# Nanobody replacements against a Paucidesulfovibrio response regulator receiver domain-containing protein

Target sequence: MNRNEIMILIVDRNPHVREFLGREFRSRGFGICAAGSAEAMRCRLASSTRPDLVILDPDLPPYGEDALLGELCSAHPDLPLVLHGHGVGDYSCPGPGVIELVEKSGRTDALGAAVDRALWRASRRTDAL

Starting nanobody (the binder), numbered sequentially along the chain: QVQLVESVGGLVQPGDSLRLSCAASGPTFSILVWAWFRQVPGKEREFVSHIFMTGTTEYADSVEGRFTISRDSAKRTVYLQMNTLAPEDTAAYYCAADTLPRDYGPSLSFDASWGQGTLVTVSS

The predicted pose of the binder on its target:
């Protein structure tokens, strides 16, 4: 794994969404990995090349949406999250974690902006830009 | 350490256009955001524009509609197209970039790199 890439993990039960978002963000210079289940997500998060940001549709049966988000926020508090789903407006992480909320649509501009904001908010920097 | 080199600026007339470029050299770290700032002598450096990895842009109110930031990732270069220039746009222009010389650890770490600046003069 090249240390120079910013890695996004796309977690969505729908394989067509994973493929679409993967193409869109790879074309913007991100490294991409994907998971279709909570177990696949956990495997990716445990790997030696841990992602830098997660795009998550919290509708990931059989788990309840709050339980999955709570798990991520508690186990990976420094990992920025972008929730990408339907009706996601009131989610929050307990604690200092970075979370952005995006309603699913047929466009990626709002999702892209949320990814940018989440990385910016989570970054440690020597100088302000 | 990534190094940023701006193009040569210029002396132009009010209403003219000018395009600045800034190229990154050195390590090929990801660039989260490219930015342009400007500074008039005796004043604080002020924000002009950002462009982020996914293409999101932001502009200072004083330049919105007249300036356009863009980038070419293959050339590791950012551009500032400046249209409808006015005397108040006279300044030293600096490019900047947040790059990822990531430490091994759970947190993202970005360092800002700055160009040396280039003078743009719009005659009055």
């Amino acid at each position: 794994m090249n240390r120079n890439e910013i890695m996004i993990l796309i977690v969505d039960r729908n394989p067509h969404v994973r493929e679409f978002l993967g193409r869109e963000f790879r074309s913007r210079g991100f490294g991409i990995c994907a998971a279709g289940s909570a177990e696949a997500m956990r495997c990716r998060l445990a790997s030696s090349t841990r992602p830098d940001l997660v795009i998550l549709d919290p509708d990931l049966p059989p788990y309840g949406e709050d339980a999955l988000l709570g798990e991520l926020c508690s186990a990976h508090p420094d990992l920025p999250l972008v929730l990408h789903g339907h009706g996601v407006g009131d989610y929050s992480c307990p604690g200092p974690g970075v979370i952005e909320l995006v309603e699913k649509s047929g466009r990626t501009d709002a999702l892209g902006a949320a990814v940018d904001r989440a990385l910016w908010r989570a970054s440690r920097r020597t100088d302000a830009l | 350490q990534v190094q940023l080199v701006e193009s040569v600026g210029g002396l132009v007339q009010p209403g003219d256009s000018l395009r600045l470029s800034c190229a990154a050299s050195g390590p090929t770290f990801s660039i989260l955001v490219w930015a342009w700032f400007r500074q008039v002598p005796g004043k604080e450096r002020e924000f002009v524009s950002h462009i982020f990895m996914t293409g999101t842009t932001e502009y200072a109110d004083s330049v919105e509609g007249r300036f356009t930031i863009s980038r070419d990732s293959a050339k590791r270069t950012v551009y500032l197209q400046m249209n409808t220039l006015a005397p108040e746009d006279t300044a030293a222009y600096y490019c900047a970039a947040d790059t990822l010389p990531r430490d091994y650890g759970p947190s993202l770490s970005f360092d800002a790199s700055w160009g040396q600046g280039t003078l743009v003069t719009v005659s009055s």

All structures and binding outcomes here were computed rather than measured.

## S109L

S109L, in the binder's CDR3, was predicted to be very harmful. The serine had only grazed target R124, and the leucine variant had no reliable pose. A bulky side chain may not have fitted here. The starting design remained the baseline.

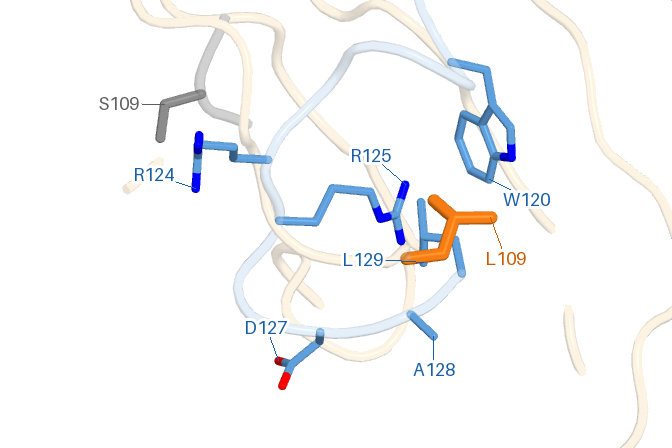
S109L laid onto the earlier pose near target R124, R125 and D127, with the old side chain gray, the new one orange and target residues blue. Here and below, any dashes link polar atoms that lie close in one sampled model; some don't hold up in repeat predictions, and the text doesn't count them.

## S30P/S107R/A112D

Together, these replacements were predicted to be harmful, and none was kept. In CDR1, P30 traded serine's hydrogen bonds to target N4 for packing along N4, E5 and I6. In CDR3, R107 reached target D78 and the D127 backbone, while D112 gave up alanine's packing against target D127 and L129. Binder F37 and D98 also lost L129, though no single replacement could be blamed.

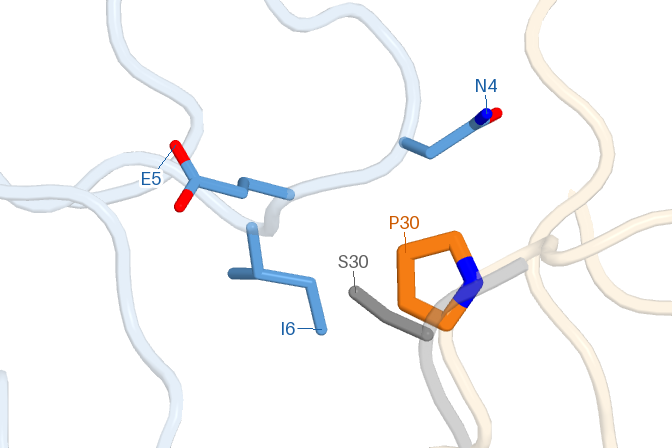
S30P beside target N4, E5 and I6.

## A112D

Alone, A112D was predicted to be severely harmful and was discarded. The alanine had rested against target D127 and L129, whereas the aspartate made no lasting contact. The pose shifted, separating binder F37 and D98 from L129. A carboxylate was probably a poor neighbor for acidic D127 and nonpolar L129.

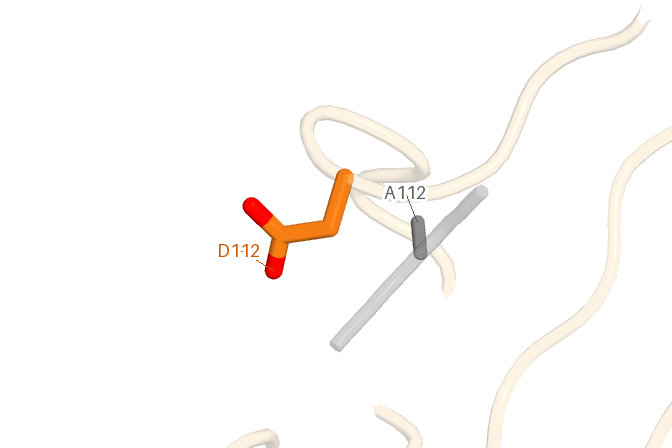
A112D, with the old binder laid onto the new pose and no target residue near enough to draw.

## S30T/V33Y/D111H

This variant was predicted to be very harmful, leaving the baseline unchanged. In CDR1, T30 lost serine's backbone pairing with target N4, and Y33 added target L129 to valine's contact with W120. In CDR3, H111 preserved the hydrogen bond to target T126. Binder L32 came off target W120, perhaps displaced by the larger tyrosine, but the individual effects were unresolved.

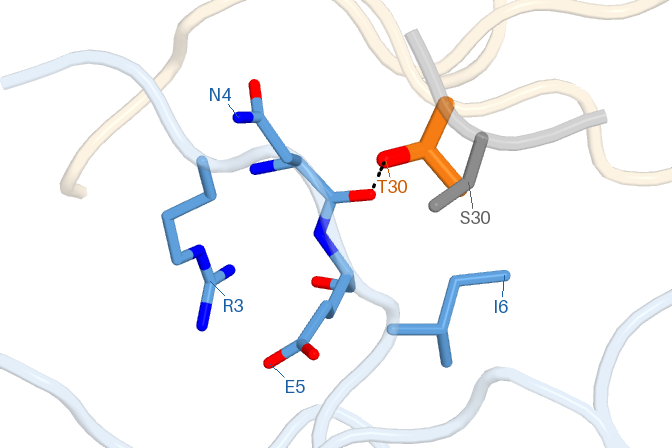
S30T next to target R3, N4, E5 and I6.

## T56H/R102Q/L108H

Predictions marked this combination as strongly harmful, and it was dropped. T56 in CDR2 had hydrogen-bonded to target D116. In CDR3, R102 had formed a salt bridge with target D52, while L108 had packed against target D52 and S123 and paired with the R124 backbone. No dependable pose emerged, so it was unclear which disturbance mattered most.

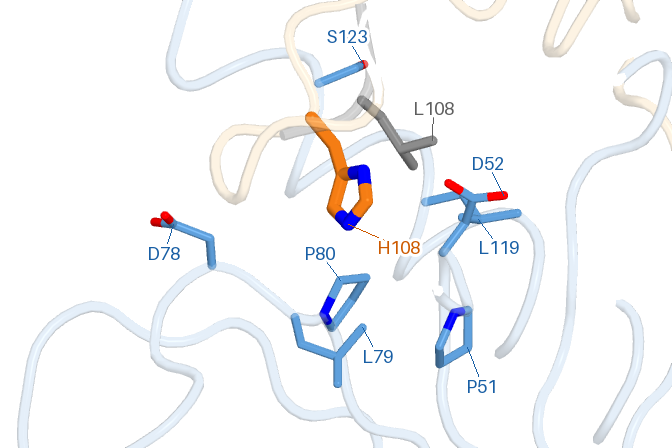
L108H near target D52, L119 and S123.

## D98R

The CDR3 charge reversal D98R was predicted to be highly harmful and was not retained. Aspartate had formed a salt bridge with target R125; arginine instead lay against target S123 and L129. Binder L108 also lost its backbone bond to target R124. A long, positive side chain probably suited this arginine-bearing stretch poorly.

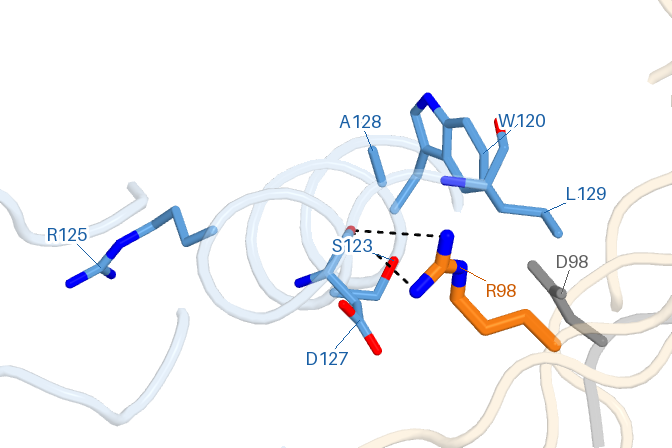
D98R near target S123, R125 and L129.

## S109Q

S109Q was predicted to be harmful, so serine stayed. The glutamine brushed target T126 instead of R124, and hydrogen bonds from binder D111 to target T126 and binder T28 to target N4 disappeared. With both leucine and glutamine disfavored, size seemed a likelier problem than polarity.

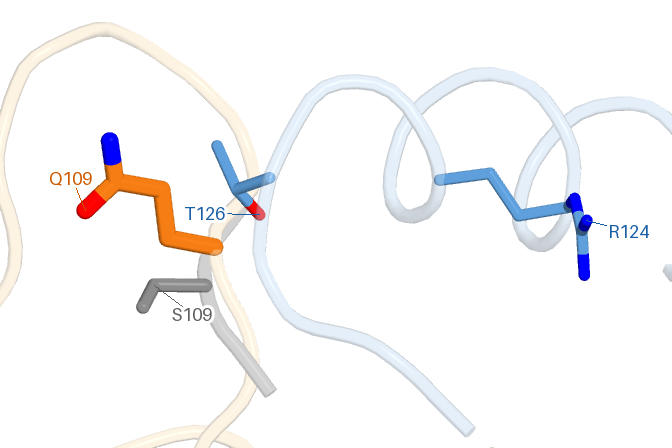
S109Q beside target R124 and T126.

## T54A/S107R/S109A

This trio was predicted to be helpful and became the baseline. In CDR2, A54 lost threonine's side-chain hydrogen bonds but packed against target F30, G112 and V115. The backbones of binder M53 and G55 joined it in bonding to target D116, suggesting that a smaller residue let the loop settle against the helix.

In CDR3, R107 replaced serine's glancing contacts with packing against target R124 and hydrogen bonds to the A122 and S123 backbones. A109 had no persistent contact. The benefit could not be assigned to any one replacement.

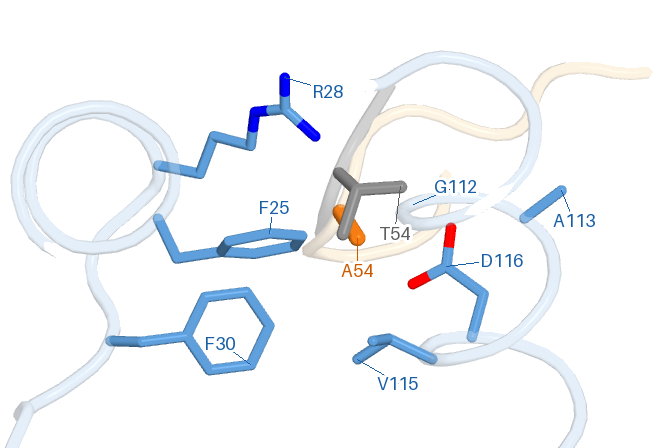
T54A among target F30, G112, V115 and D116.

## S30P

On the new baseline, S30P was predicted to be helpful and was carried forward. Serine had hydrogen-bonded to the backbone of target N4 and I6, while proline packed along N4, E5 and I6. Binder R102 and P106 gained contacts with target R3 and R124, respectively. The ring's fit and rigidity may have outweighed the lost bonds, which suggested that proline had not been the problem in the earlier combination.

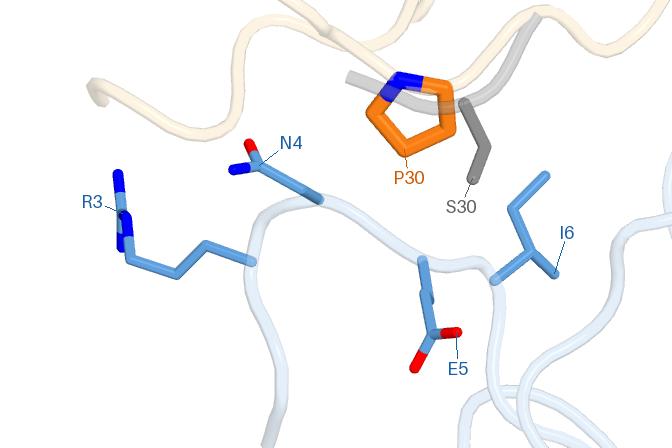
S30P alongside target R3, N4, E5 and I6.

## L32F/A96I/D98N

These replacements were predicted to be harmless, scoring no clear gain, and were not adopted. In CDR1, F32 extended leucine's packing against target L119 and W120 to I6 and D116. In CDR3, I96 and N98 both lost target L129, and the salt bridge to target R125 was gone. Better packing in one area may have offset losses in the other.

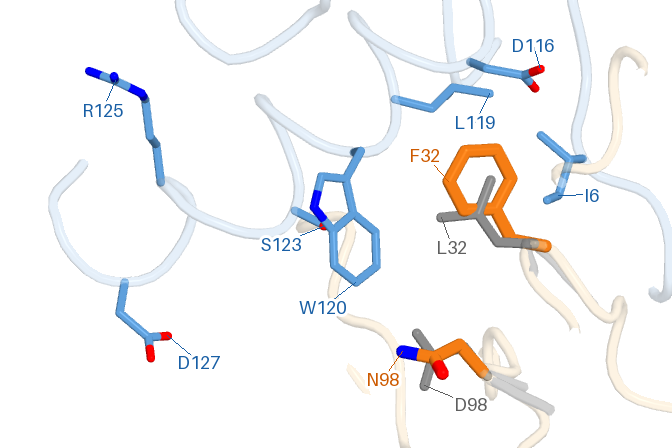
L32F and D98N with target I6, L119, W120 and R125.

## T28N

A harmful effect was predicted for T28N in CDR1, and threonine was retained. It had hydrogen-bonded to target N4, which asparagine only skimmed. Binder R102 also lost its hold on target R3. Although both side chains were polar, threonine's hydroxyl was apparently better placed.

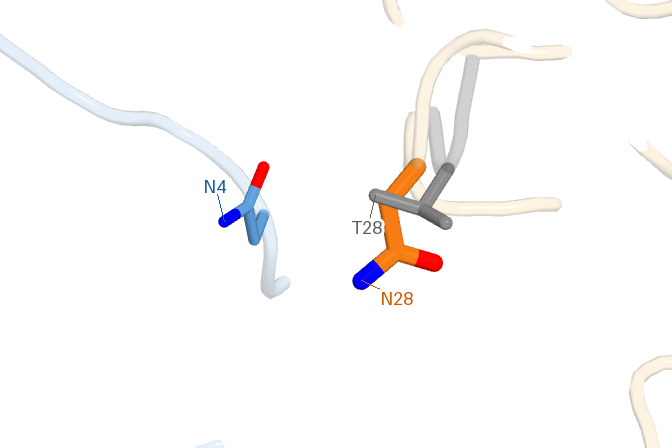
T28N next to target N4.

## V33A/D111S/A112D

This set was predicted to be very harmful and was rejected. A33 still touched target W120, as valine had, but binder L32 no longer did. S111 lacked the baseline aspartate's hydrogen bond to target T126, and D112 lost alanine's contact with target D127. The result agreed with that of A112D alone, although the other replacements may have contributed.

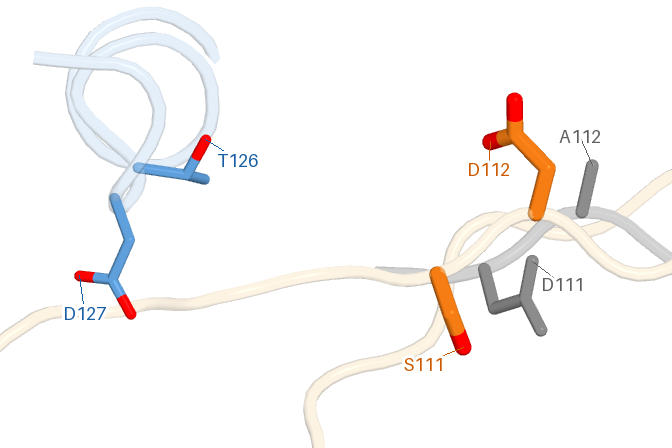
A112D and D111S near target T126 and D127.

## F29L

F29L, in CDR1, was predicted to be harmful and was left out. Neither side chain touched the target consistently, so direct contacts did not explain the outcome. Binder L32 lost target W120 and binder R102 lost target R3, hinting that the aromatic ring supported the surrounding loops.

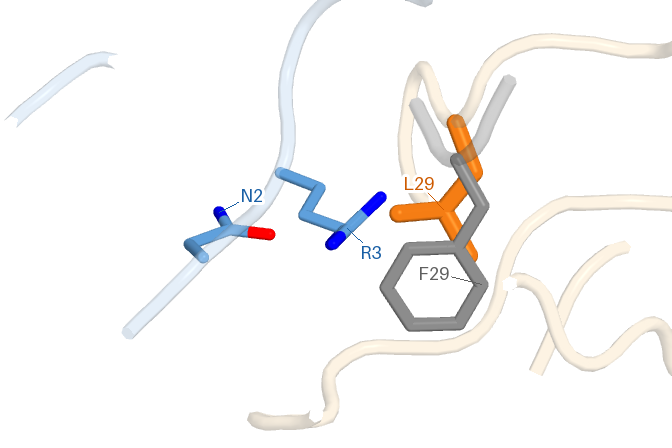
F29L near target N2 and R3.

## D98N

By itself, D98N was predicted to be helpful, and it entered the baseline. Asparagine gave up the salt bridge but packed against target R125 and L129 and hydrogen-bonded to the D127 backbone. Binder F29 and P101 also gained contacts with target R3. The amide, similar in size to aspartate but able to donate hydrogen bonds, seemed to suit the site better than either charged residue tried.

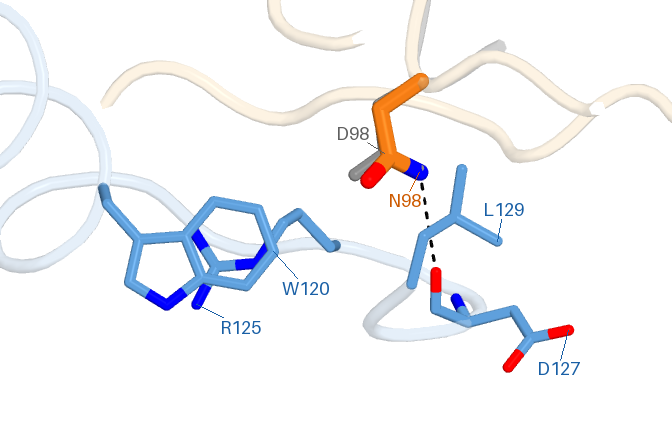
D98N among target R125, D127 and L129.

## F29L/L108Y/F110Y

The combination was predicted to be strongly harmful, and the baseline stood. L29 lost phenylalanine's contacts with target N2 and R3. In CDR3, Y108 and Y110 made some new contacts, but both left target I6, and the backbone bonds to target R124 and T126 were lost. The larger, more polar side chains may have broken this pairing, though F29L had already been unfavorable alone.

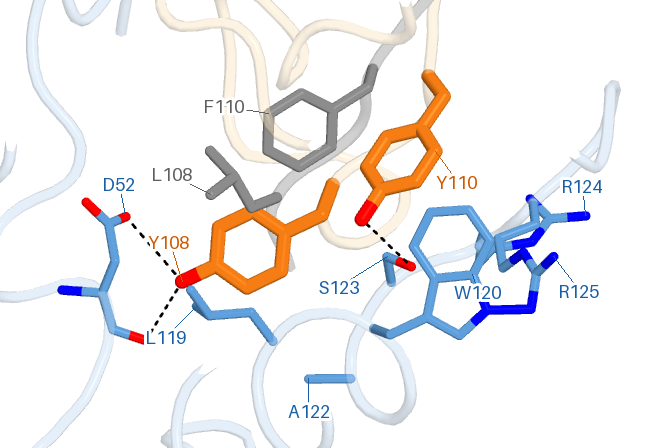
L108Y and F110Y near target D52, S123, R124 and R125.

## The resulting design

The best design carried S30P/T54A/D98N/S107R/S109A. It was predicted to be far better than the start, with a confidently modelled interface.

Final sequence: QVQLVESVGGLVQPGDSLRLSCAASGPTFPILVWAWFRQVPGKEREFVSHIFMAGTTEYADSVEGRFTISRDSAKRTVYLQMNTLAPEDTAAYYCAANTLPRDYGPRLAFDASWGQGTLVTVSS

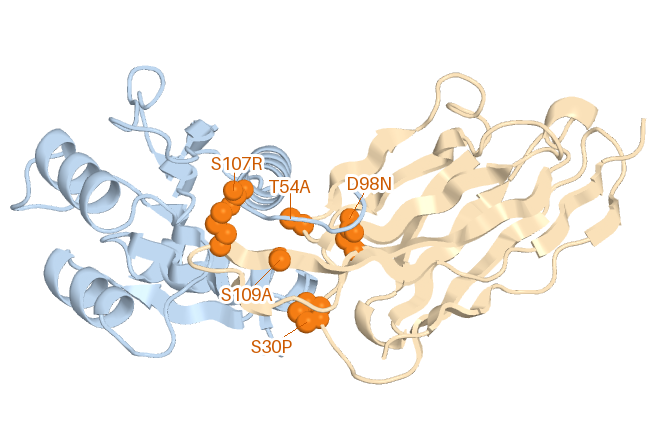
The final complex, with the target pale blue, the binder pale orange and side chains differing from the start as orange spheres.

## What the target wants from a binder

Along the target's C-terminal tail, the predictions favored backbone pairing by binder L108 and F110, whose nonpolar side chains also reached target I6. They favored a neutral amide at binder 98, alanine at 112 and a small residue at 109. Binder F37, A96 and W114 packed around target L129, while R107, never tested alone, bonded to the target backbone at A122 and S123.

On the target's D116 helix, the favored arrangement had hydrophobic binder L32, F52 and M53 covering target L119, W120 and nearby I6. The backbone of binder 53 to 56 bonded to D116, with alanine at 54 as part of a helpful combination. At the target's N-terminus, the predictions preferred binder T28, an aromatic F29 and proline at 30.

The replacements to avoid, by these predictions, were aspartate at binder 112, arginine at 98, larger residues at 109, leucine at 29 and asparagine at 28. Histidine or tyrosine at 108 and tyrosine at 110 were also suspect, but were tested only in combinations.